# Fitting a minibinder to a bacterial flavin reductase-like protein

A tryptophan sits in a helical stretch of the target, just ahead of a β-strand. It is the landmark of the site studied here, on a bacterial flavin reductase-like domain-containing protein.

Target sequence: MSFDHRAFRDTLGCFATGVCIASAAGADGRPVGLTVNSFTSVSLDPPLVLFCLDNRSESLSAFLEAPGFALSILSAEQQGLSNTFARAPHAARWDGVAAVIGQGGAPLIQGALAVLDCTRHAIHEGGDHTILVGRVLGFASQPGAPLLYYRGGYATLNDGRG

Starting binder, 86 residues: SYVERRLQAYMAEAVAEFLAQGYRIYRTRIREWEVEPDPGVEDDPDDPESVSNHAYFSLRAWLVDPQGNRVQVIFFFYIRKTEAQQ

Modelled complex:
Amino acid sequence: MSFDHRAFRDTLGCFATGVCIASAAGADGRPVGLTVNSFTSVSLDPPLVLFCLDNRSESLSAFLEAPGFALSILSAEQQGLSNTFARAPHAARWDGVAAVIGQGGAPLIQGALAVLDCTRHAIHEGGDHTILVGRVLGFASQPGAPLLYYRGGYATLNDGRG
Amino acid sequence: SYVERRLQAYMAEAVAEFLAQGYRIYRTRIREWEVEPDPGVEDDPDDPESVSNHAYFSLRAWLVDPQGNRVQVIFFFYIRKTEAQQ
């Protein structure tokens, strides 16, 4: 029986998510980063989170080799950054970005709605993706509205009756 | 040089916000990185927007926030080597 992958992706898109930049220090110290919406909290004690990385990603080896990674949860004002980290050449993605250096060298994006500094806890195979579980070493957040992703497009909160 | 002038301007802009927030900088380090196109992507050296026509720098800054806590921040600059020719 053939599987309708387009319909499946559309169905998954009904689940609204935030948008994150996943980042790590590459082998030569050069940062790697990409836009993901596959973030999930896993555990409060120990503090665990995960994201899923496409196995075709040019960044896969860097995430697998790095001692940790960061997740920067984007604000509604950071749609441009989301597009850049999804589409721009890897060399150009970081232009103009300021980042706090995490304990494992991963860049935490300055100005994000929230950041999570993680050490690698576990790696699992997930079909055409790899599941990276991180133990959270530090975190921070700030006021603001999140950037959302819904049905294949960006969205924002409507948090009041206007 | 053109690149050096652009880099100095970008670094000044990058740190200004932290200084305005009361951070103090006590150390900096600039590093230039080799730039490579993504695998399988053609890179035309005659196109000023191509990857090979850019220099890539980072500025690492060691800061102290207004509460006295130490933090390291890194800024990234992807600078076109020449002005566009038309």

All structures and outcomes here are computed predictions, with no measured affinities behind them. Each mutant is made from, and compared with, the working design: the best binder so far, initially the starting sequence. Mutations are always in the binder, and target residues are identified as such.

## 1. Position 76

Problem: What does F to Y at position 76, in strand 3, do?

Solution: Predicted binding is about the same, so F76 stays. Either ring rests against target P31, W94 and V97, with backbone hydrogen bonds to target G96 and V97. The added hydroxyl seems to fit without offering an advantage.

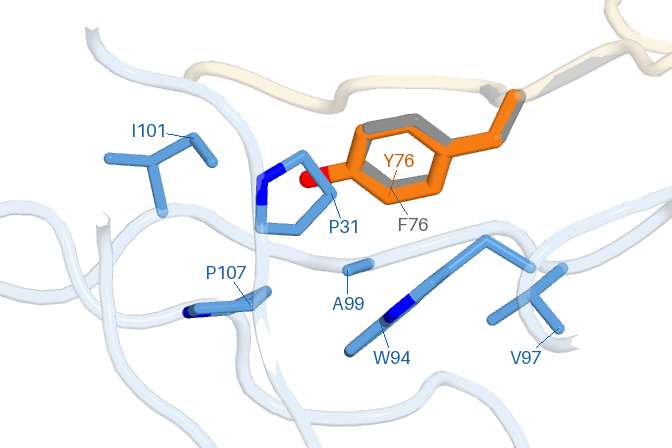
F to Y at position 76, with the old side chain gray, the new one orange, and target residues including P31, W94 and V97 blue. Here and below, any dashes link polar atoms that lie close in one sampled model; the text counts only contacts that most of the models share.

## 2. Position 74

Problem: How does I to W at position 74, in strand 3, fare?

Solution: It is predicted to bind far worse. I74 lies against target A99 and I101, and its backbone bonds to A99. The mutant cannot be placed reliably, perhaps because the bulky indole hinders strand pairing.

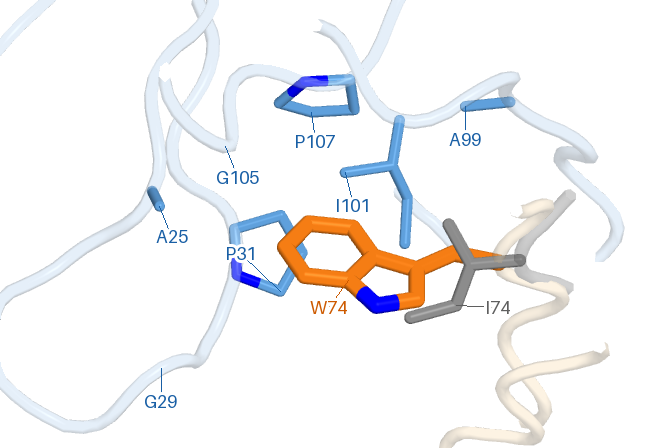
I to W at position 74, near target P31, A99 and I101.

## 3. Position 38

Problem: What follows from D to S at position 38, in a loop?

Solution: This is expected to reduce affinity greatly. D38 hydrogen-bonds to the side chain and backbone of target H90. With the shorter, uncharged serine, no dependable binding mode emerges, suggesting that this version of the binder relies on those bonds.

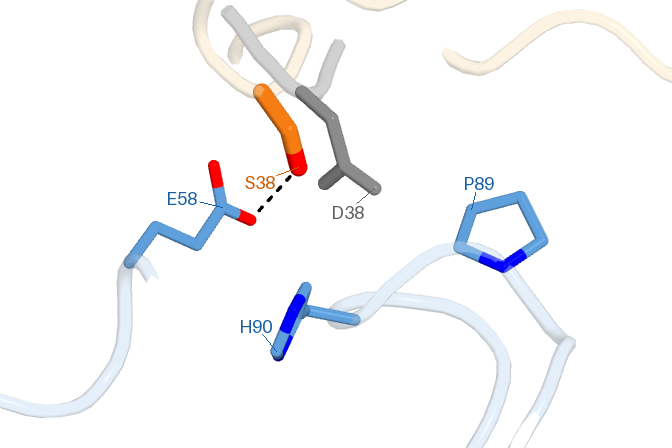
D to S at position 38, beside target E58, P89 and H90.

## 4. Position 71

Problem: Does V to M at position 71, in strand 3, matter?

Solution: The prediction hardly moves, and V71 stays. Both side chains touch target V100, so methionine's extra reach apparently adds little.

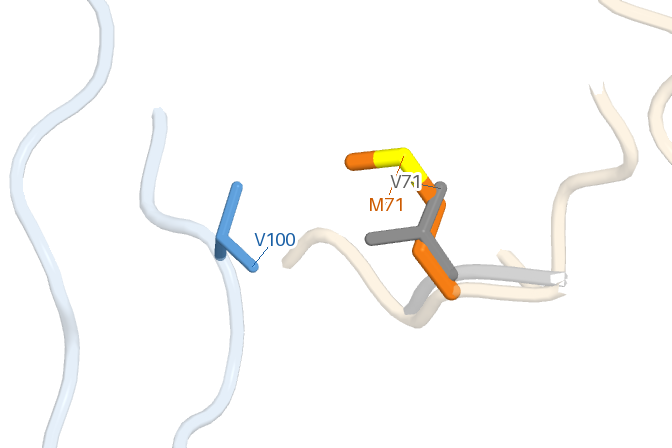
V to M at position 71, next to target V100.

## 5. Position 76

Problem: What is the effect of F to R at position 76?

Solution: The predicted effect is strongly negative. Phenylalanine sits among target P31, W94 and V97, whereas the arginine mutant has no convincing placement. Burying a charge in that hydrophobic patch is probably costly.

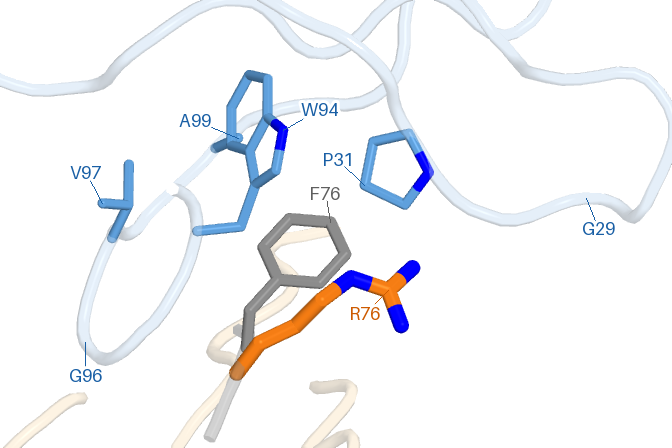
F to R at position 76, with target P31, W94 and V97.

## 6. Position 60

Problem: How does R to A at position 60, in strand 2, compare?

Solution: It comes out level in the prediction, and R60 stays. Alanine gives up arginine's contact with target I101, which therefore looks dispensable.

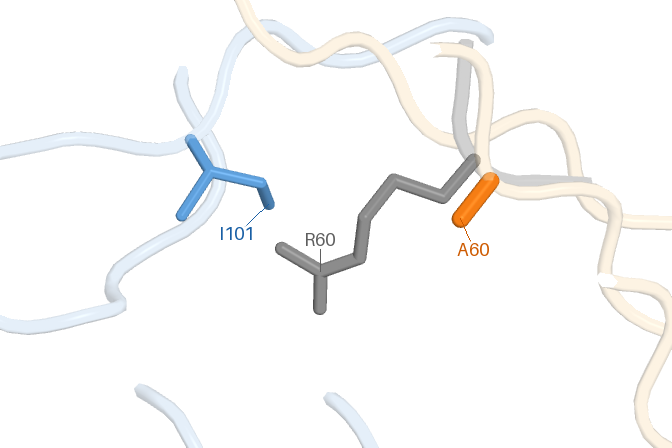
R to A at position 60, beside target I101.

## 7. Positions 33, 39, 60 and 72

Problem: What happens with W to Q at position 33, P to N at 39, R to V at 60 and Q to F at 72?

Solution: The mutant comes out far behind in the prediction. In the working design, W33 in strand 1 covers target D28, G29 and R30, loop residue P39 meets target E58, and R60 and Q72 touch target I101. No reliable complex remains, and no single mutation can be blamed.

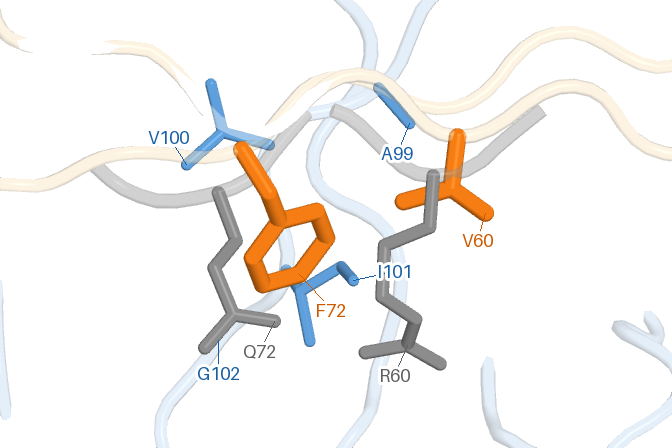
Q to F at position 72 and R to V at 60, overlaid on the earlier pose near target V100 and I101.

## 8. Positions 33, 38, 60 and 74

Problem: What about W to H at position 33, D to F at 38, R to L at 60 and I to Y at 74?

Solution: This set is predicted to bind far worse, and its placement is uncertain. Phenylalanine cannot reproduce D38's hydrogen bonds to target H90, and tyrosine may crowd target A99 and I101. Both ideas echo earlier mutants, but neither is isolated here.

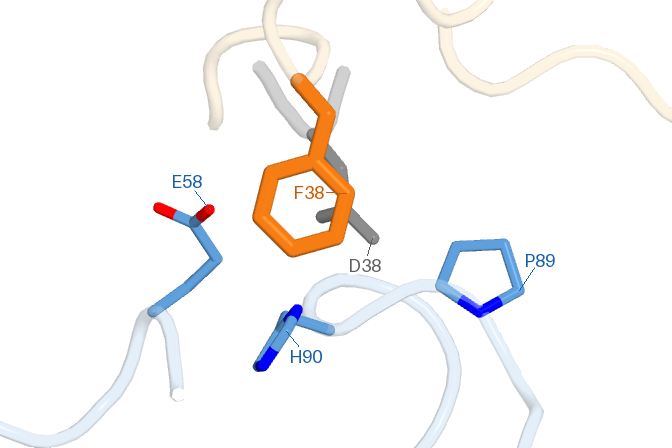
D to F at position 38, overlaid on the earlier pose near target E58, P89 and H90.

## 9. Position 74

Problem: How does I to V at position 74 fare?

Solution: It is expected to enhance affinity and becomes the working design. Valine keeps the backbone bond to target A99 and the contact with target I101, but no longer packs against A99. Both residues are β-branched and suit a strand, and the contacts do not explain the gain.

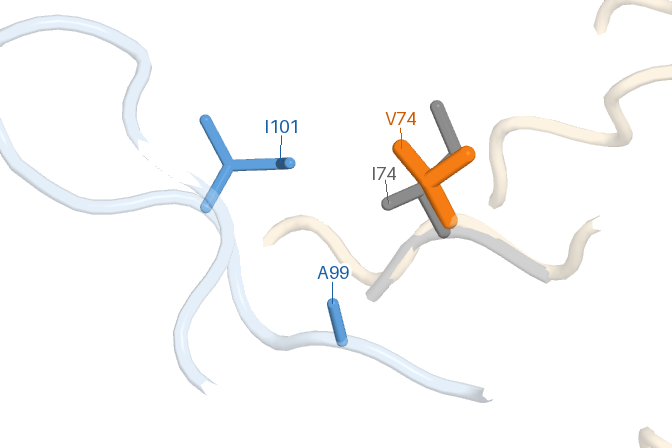
I to V at position 74, with target A99 and I101.

## 10. Position 75

Problem: What does F to D at position 75, in strand 3, do?

Solution: Predicted affinity falls sharply. F75 leans on target A98, while the mutant finds no dependable fit. Aspartate is a poor strand former, and its charge probably sits badly against alanine's methyl group.

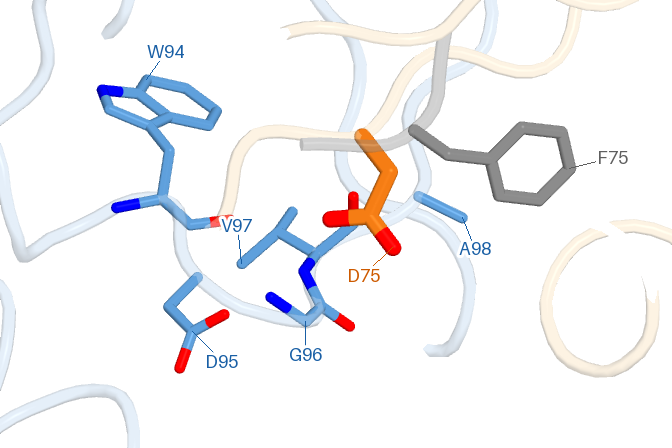
F to D at position 75, overlaid on the earlier pose near target G96, V97 and A98.

## 11. Positions 31, 39, 72 and 74

Problem: What results from R to Q at position 31, P to W at 39, Q to A at 72 and V to W at 74?

Solution: The mutant is predicted to bind worse. Position 31 loses its hydrogen bond to target D28, and position 39 its contact with target E58. The binder also slides: A72 pairs with target A99 instead of I101, while W74 reaches target P31, W94 and G96, previously the partners of binder F76. The indole may favor that roomier patch, though the mutations' effects cannot be separated.

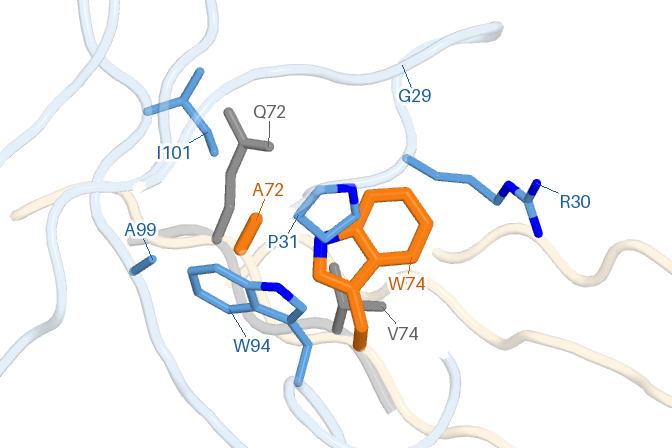
V to W at position 74 and Q to A at 72, with the old binder overlaid on the new pose near target P31, W94, A99 and I101.

## 12. Positions 33, 39, 74 and 76

Problem: How do W to Y at position 33, P to H at 39, V to Y at 74 and F to K at 76 fare together?

Solution: They come out far behind in the prediction, with no trustworthy complex. A large ring near target I101 and a charge near target W94 are plausible causes, although the changes facing target R30 and E58 may contribute.

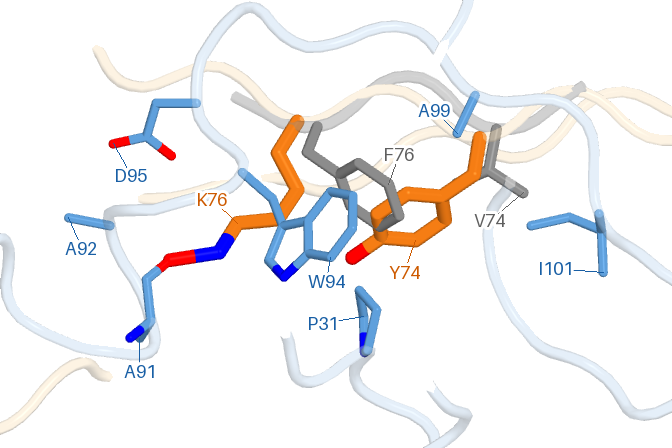
F to K at position 76 and V to Y at 74, with target P31, W94, A99 and I101.

## 13. Position 72

Problem: What does Q to A at position 72, in strand 3, do alone?

Solution: The predicted effect is negative, so Q72 stays. Alanine still touches target I101 and bonds to its backbone, but binder F18, V51 and Y56 lose contact with target Q110, P89 and R30, respectively, and Y56 meets target A91 instead. A longer side chain may help seat the binder.

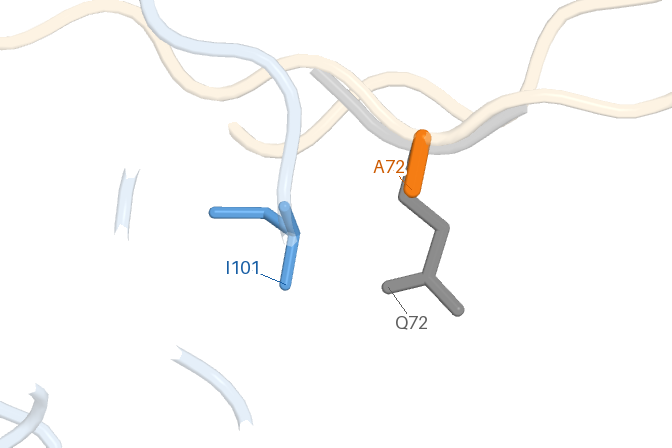
Q to A at position 72, beside target I101.

## 14. Position 75

Problem: What does F to V at position 75 do?

Solution: It is predicted to bind far better and joins V74 in the working design. Valine still touches target A98, while the binder's helix finds new contacts: Y10 meets target G96, the A14 backbone bonds to target Q110, and F18 moves from target Q110 to V100. The compact side chain probably lets the helix settle closer.

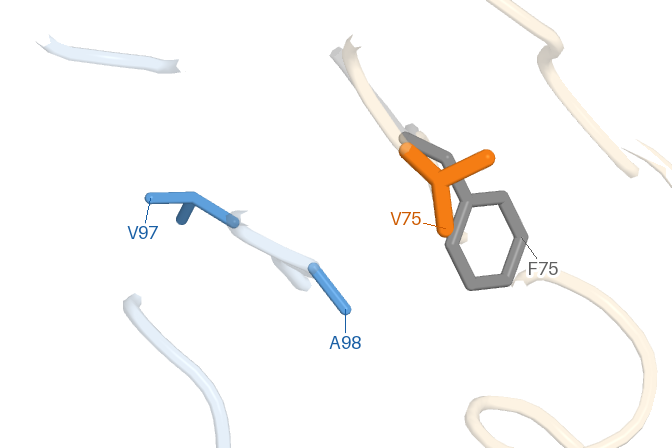
F to V at position 75, with target V97 and A98.

## 15. Position 76

Problem: With V74 and V75 present, what does F to Y at position 76 do?

Solution: The prediction is again about level, and F76 stays. Tyrosine keeps the contacts with target P31 and W94 and adds packing against target V97, to no evident benefit.

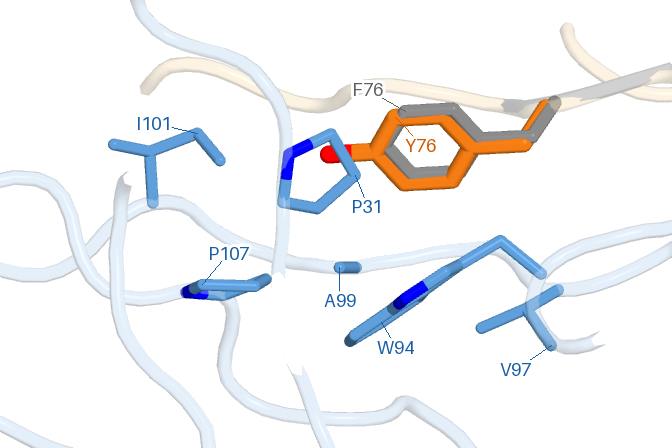
F to Y at position 76, among target P31, W94 and V97.

## 16. Positions 38, 39, 72 and 77

Problem: What comes of D to S at position 38, P to R at 39, Q to L at 72 and F to M at 77?

Solution: Predicted binding barely changes, and none is carried forward. S38 loses the hydrogen bonds to target H90, while R39 gains a backbone bond to target E58. L72 keeps its contacts with target I101, and position 77 still only grazes target D95. Serine was very costly in mutant 3, so the accompanying mutations or the updated strand may compensate.

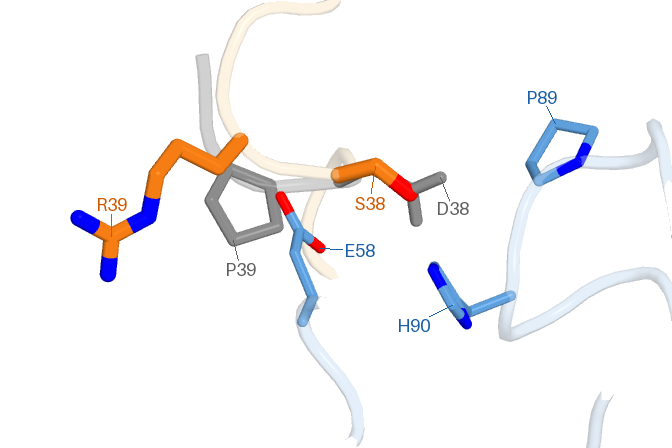
D to S at position 38 and P to R at 39, near target E58, P89 and H90.

## 17. Position 31

Problem: What is the effect of R to V at position 31, in strand 1?

Solution: The predicted effect is neutral, and R31 stays. In the working design arginine only brushes target D28, so valine, which makes no lasting contact, seems to forfeit little.

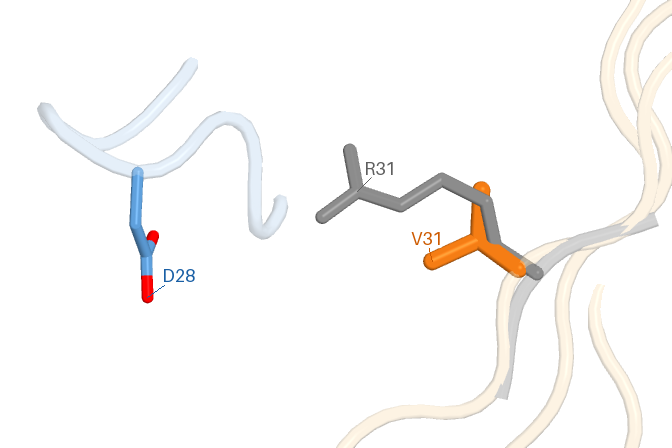
R to V at position 31, near target D28.

## 18. Positions 14, 36, 56 and 74

Problem: What happens with A to V at position 14, E to Y at 36, Y to M at 56 and V to I at 74?

Solution: The mutant comes out ahead in the prediction and becomes the working design. In the helix, V14 trades a backbone bond to target Q110 for packing against target A98. In strand 2, M56 settles on target P31, which tyrosine only skimmed. I74 regains packing against target A99, while loop position 36 stays peripheral. Closer hydrophobic packing may explain the gain, but no mutation earns individual credit, especially as valine was favored at 74 when tested alone.

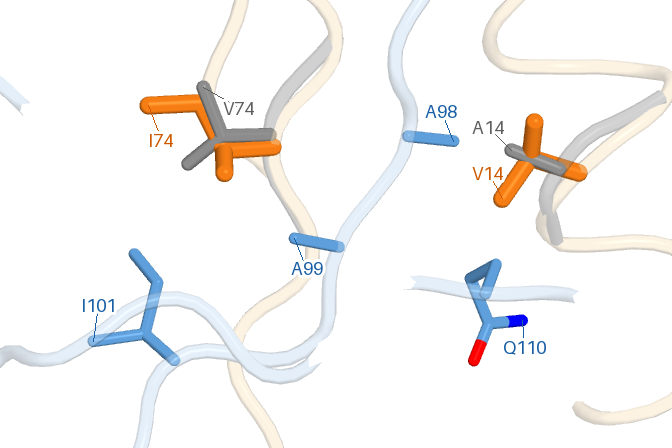
V to I at position 74 and A to V at 14, with target A98, A99, I101 and Q110.

## What the target wants from a binder

Mutant 18 is the best design overall and is predicted to bind far better than the start. It carries V14, Y36, M56 and V75, with position 74 back at isoleucine.

Final sequence: SYVERRLQAYMAEVVAEFLAQGYRIYRTRIREWEVYPDPGVEDDPDDPESVSNHAMFSLRAWLVDPQGNRVQVIVFFYIRKTEAQQ

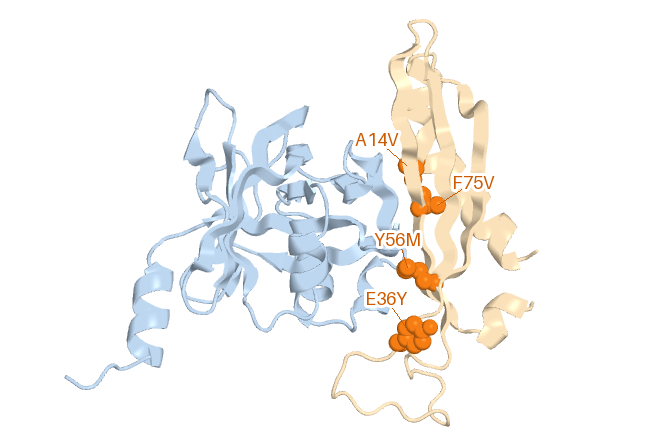
The final complex, with the target pale blue, the binder pale orange, and side chains that differ from the start as orange spheres.

The predictions favor a binder strand whose backbone, at positions 72, 74, 76 and 78, bonds to the target from D95 to I101. Position 76 suits an aromatic ring, F or Y, against target P31 and W94. Position 74 suits compact, branched V or I, and position 72 does better with Q than with A. Valine at 75, facing target A98, gives the largest predicted gain, apparently by making room for the helix.

Around this core, binder Y10, V14 and F18 cover target G96, A98 and V100. Binder W33 and M56 meet target P31, and binder Y78 rests on target A91 and A92. Binder D38 is worth keeping for its bonds to target H90, although one combination tolerates its loss. Positions 31, 60 and 71 are indifferent to the single mutations tried.

The predictions disfavor large rings at 74, aspartate at 75 and positive charge at 76.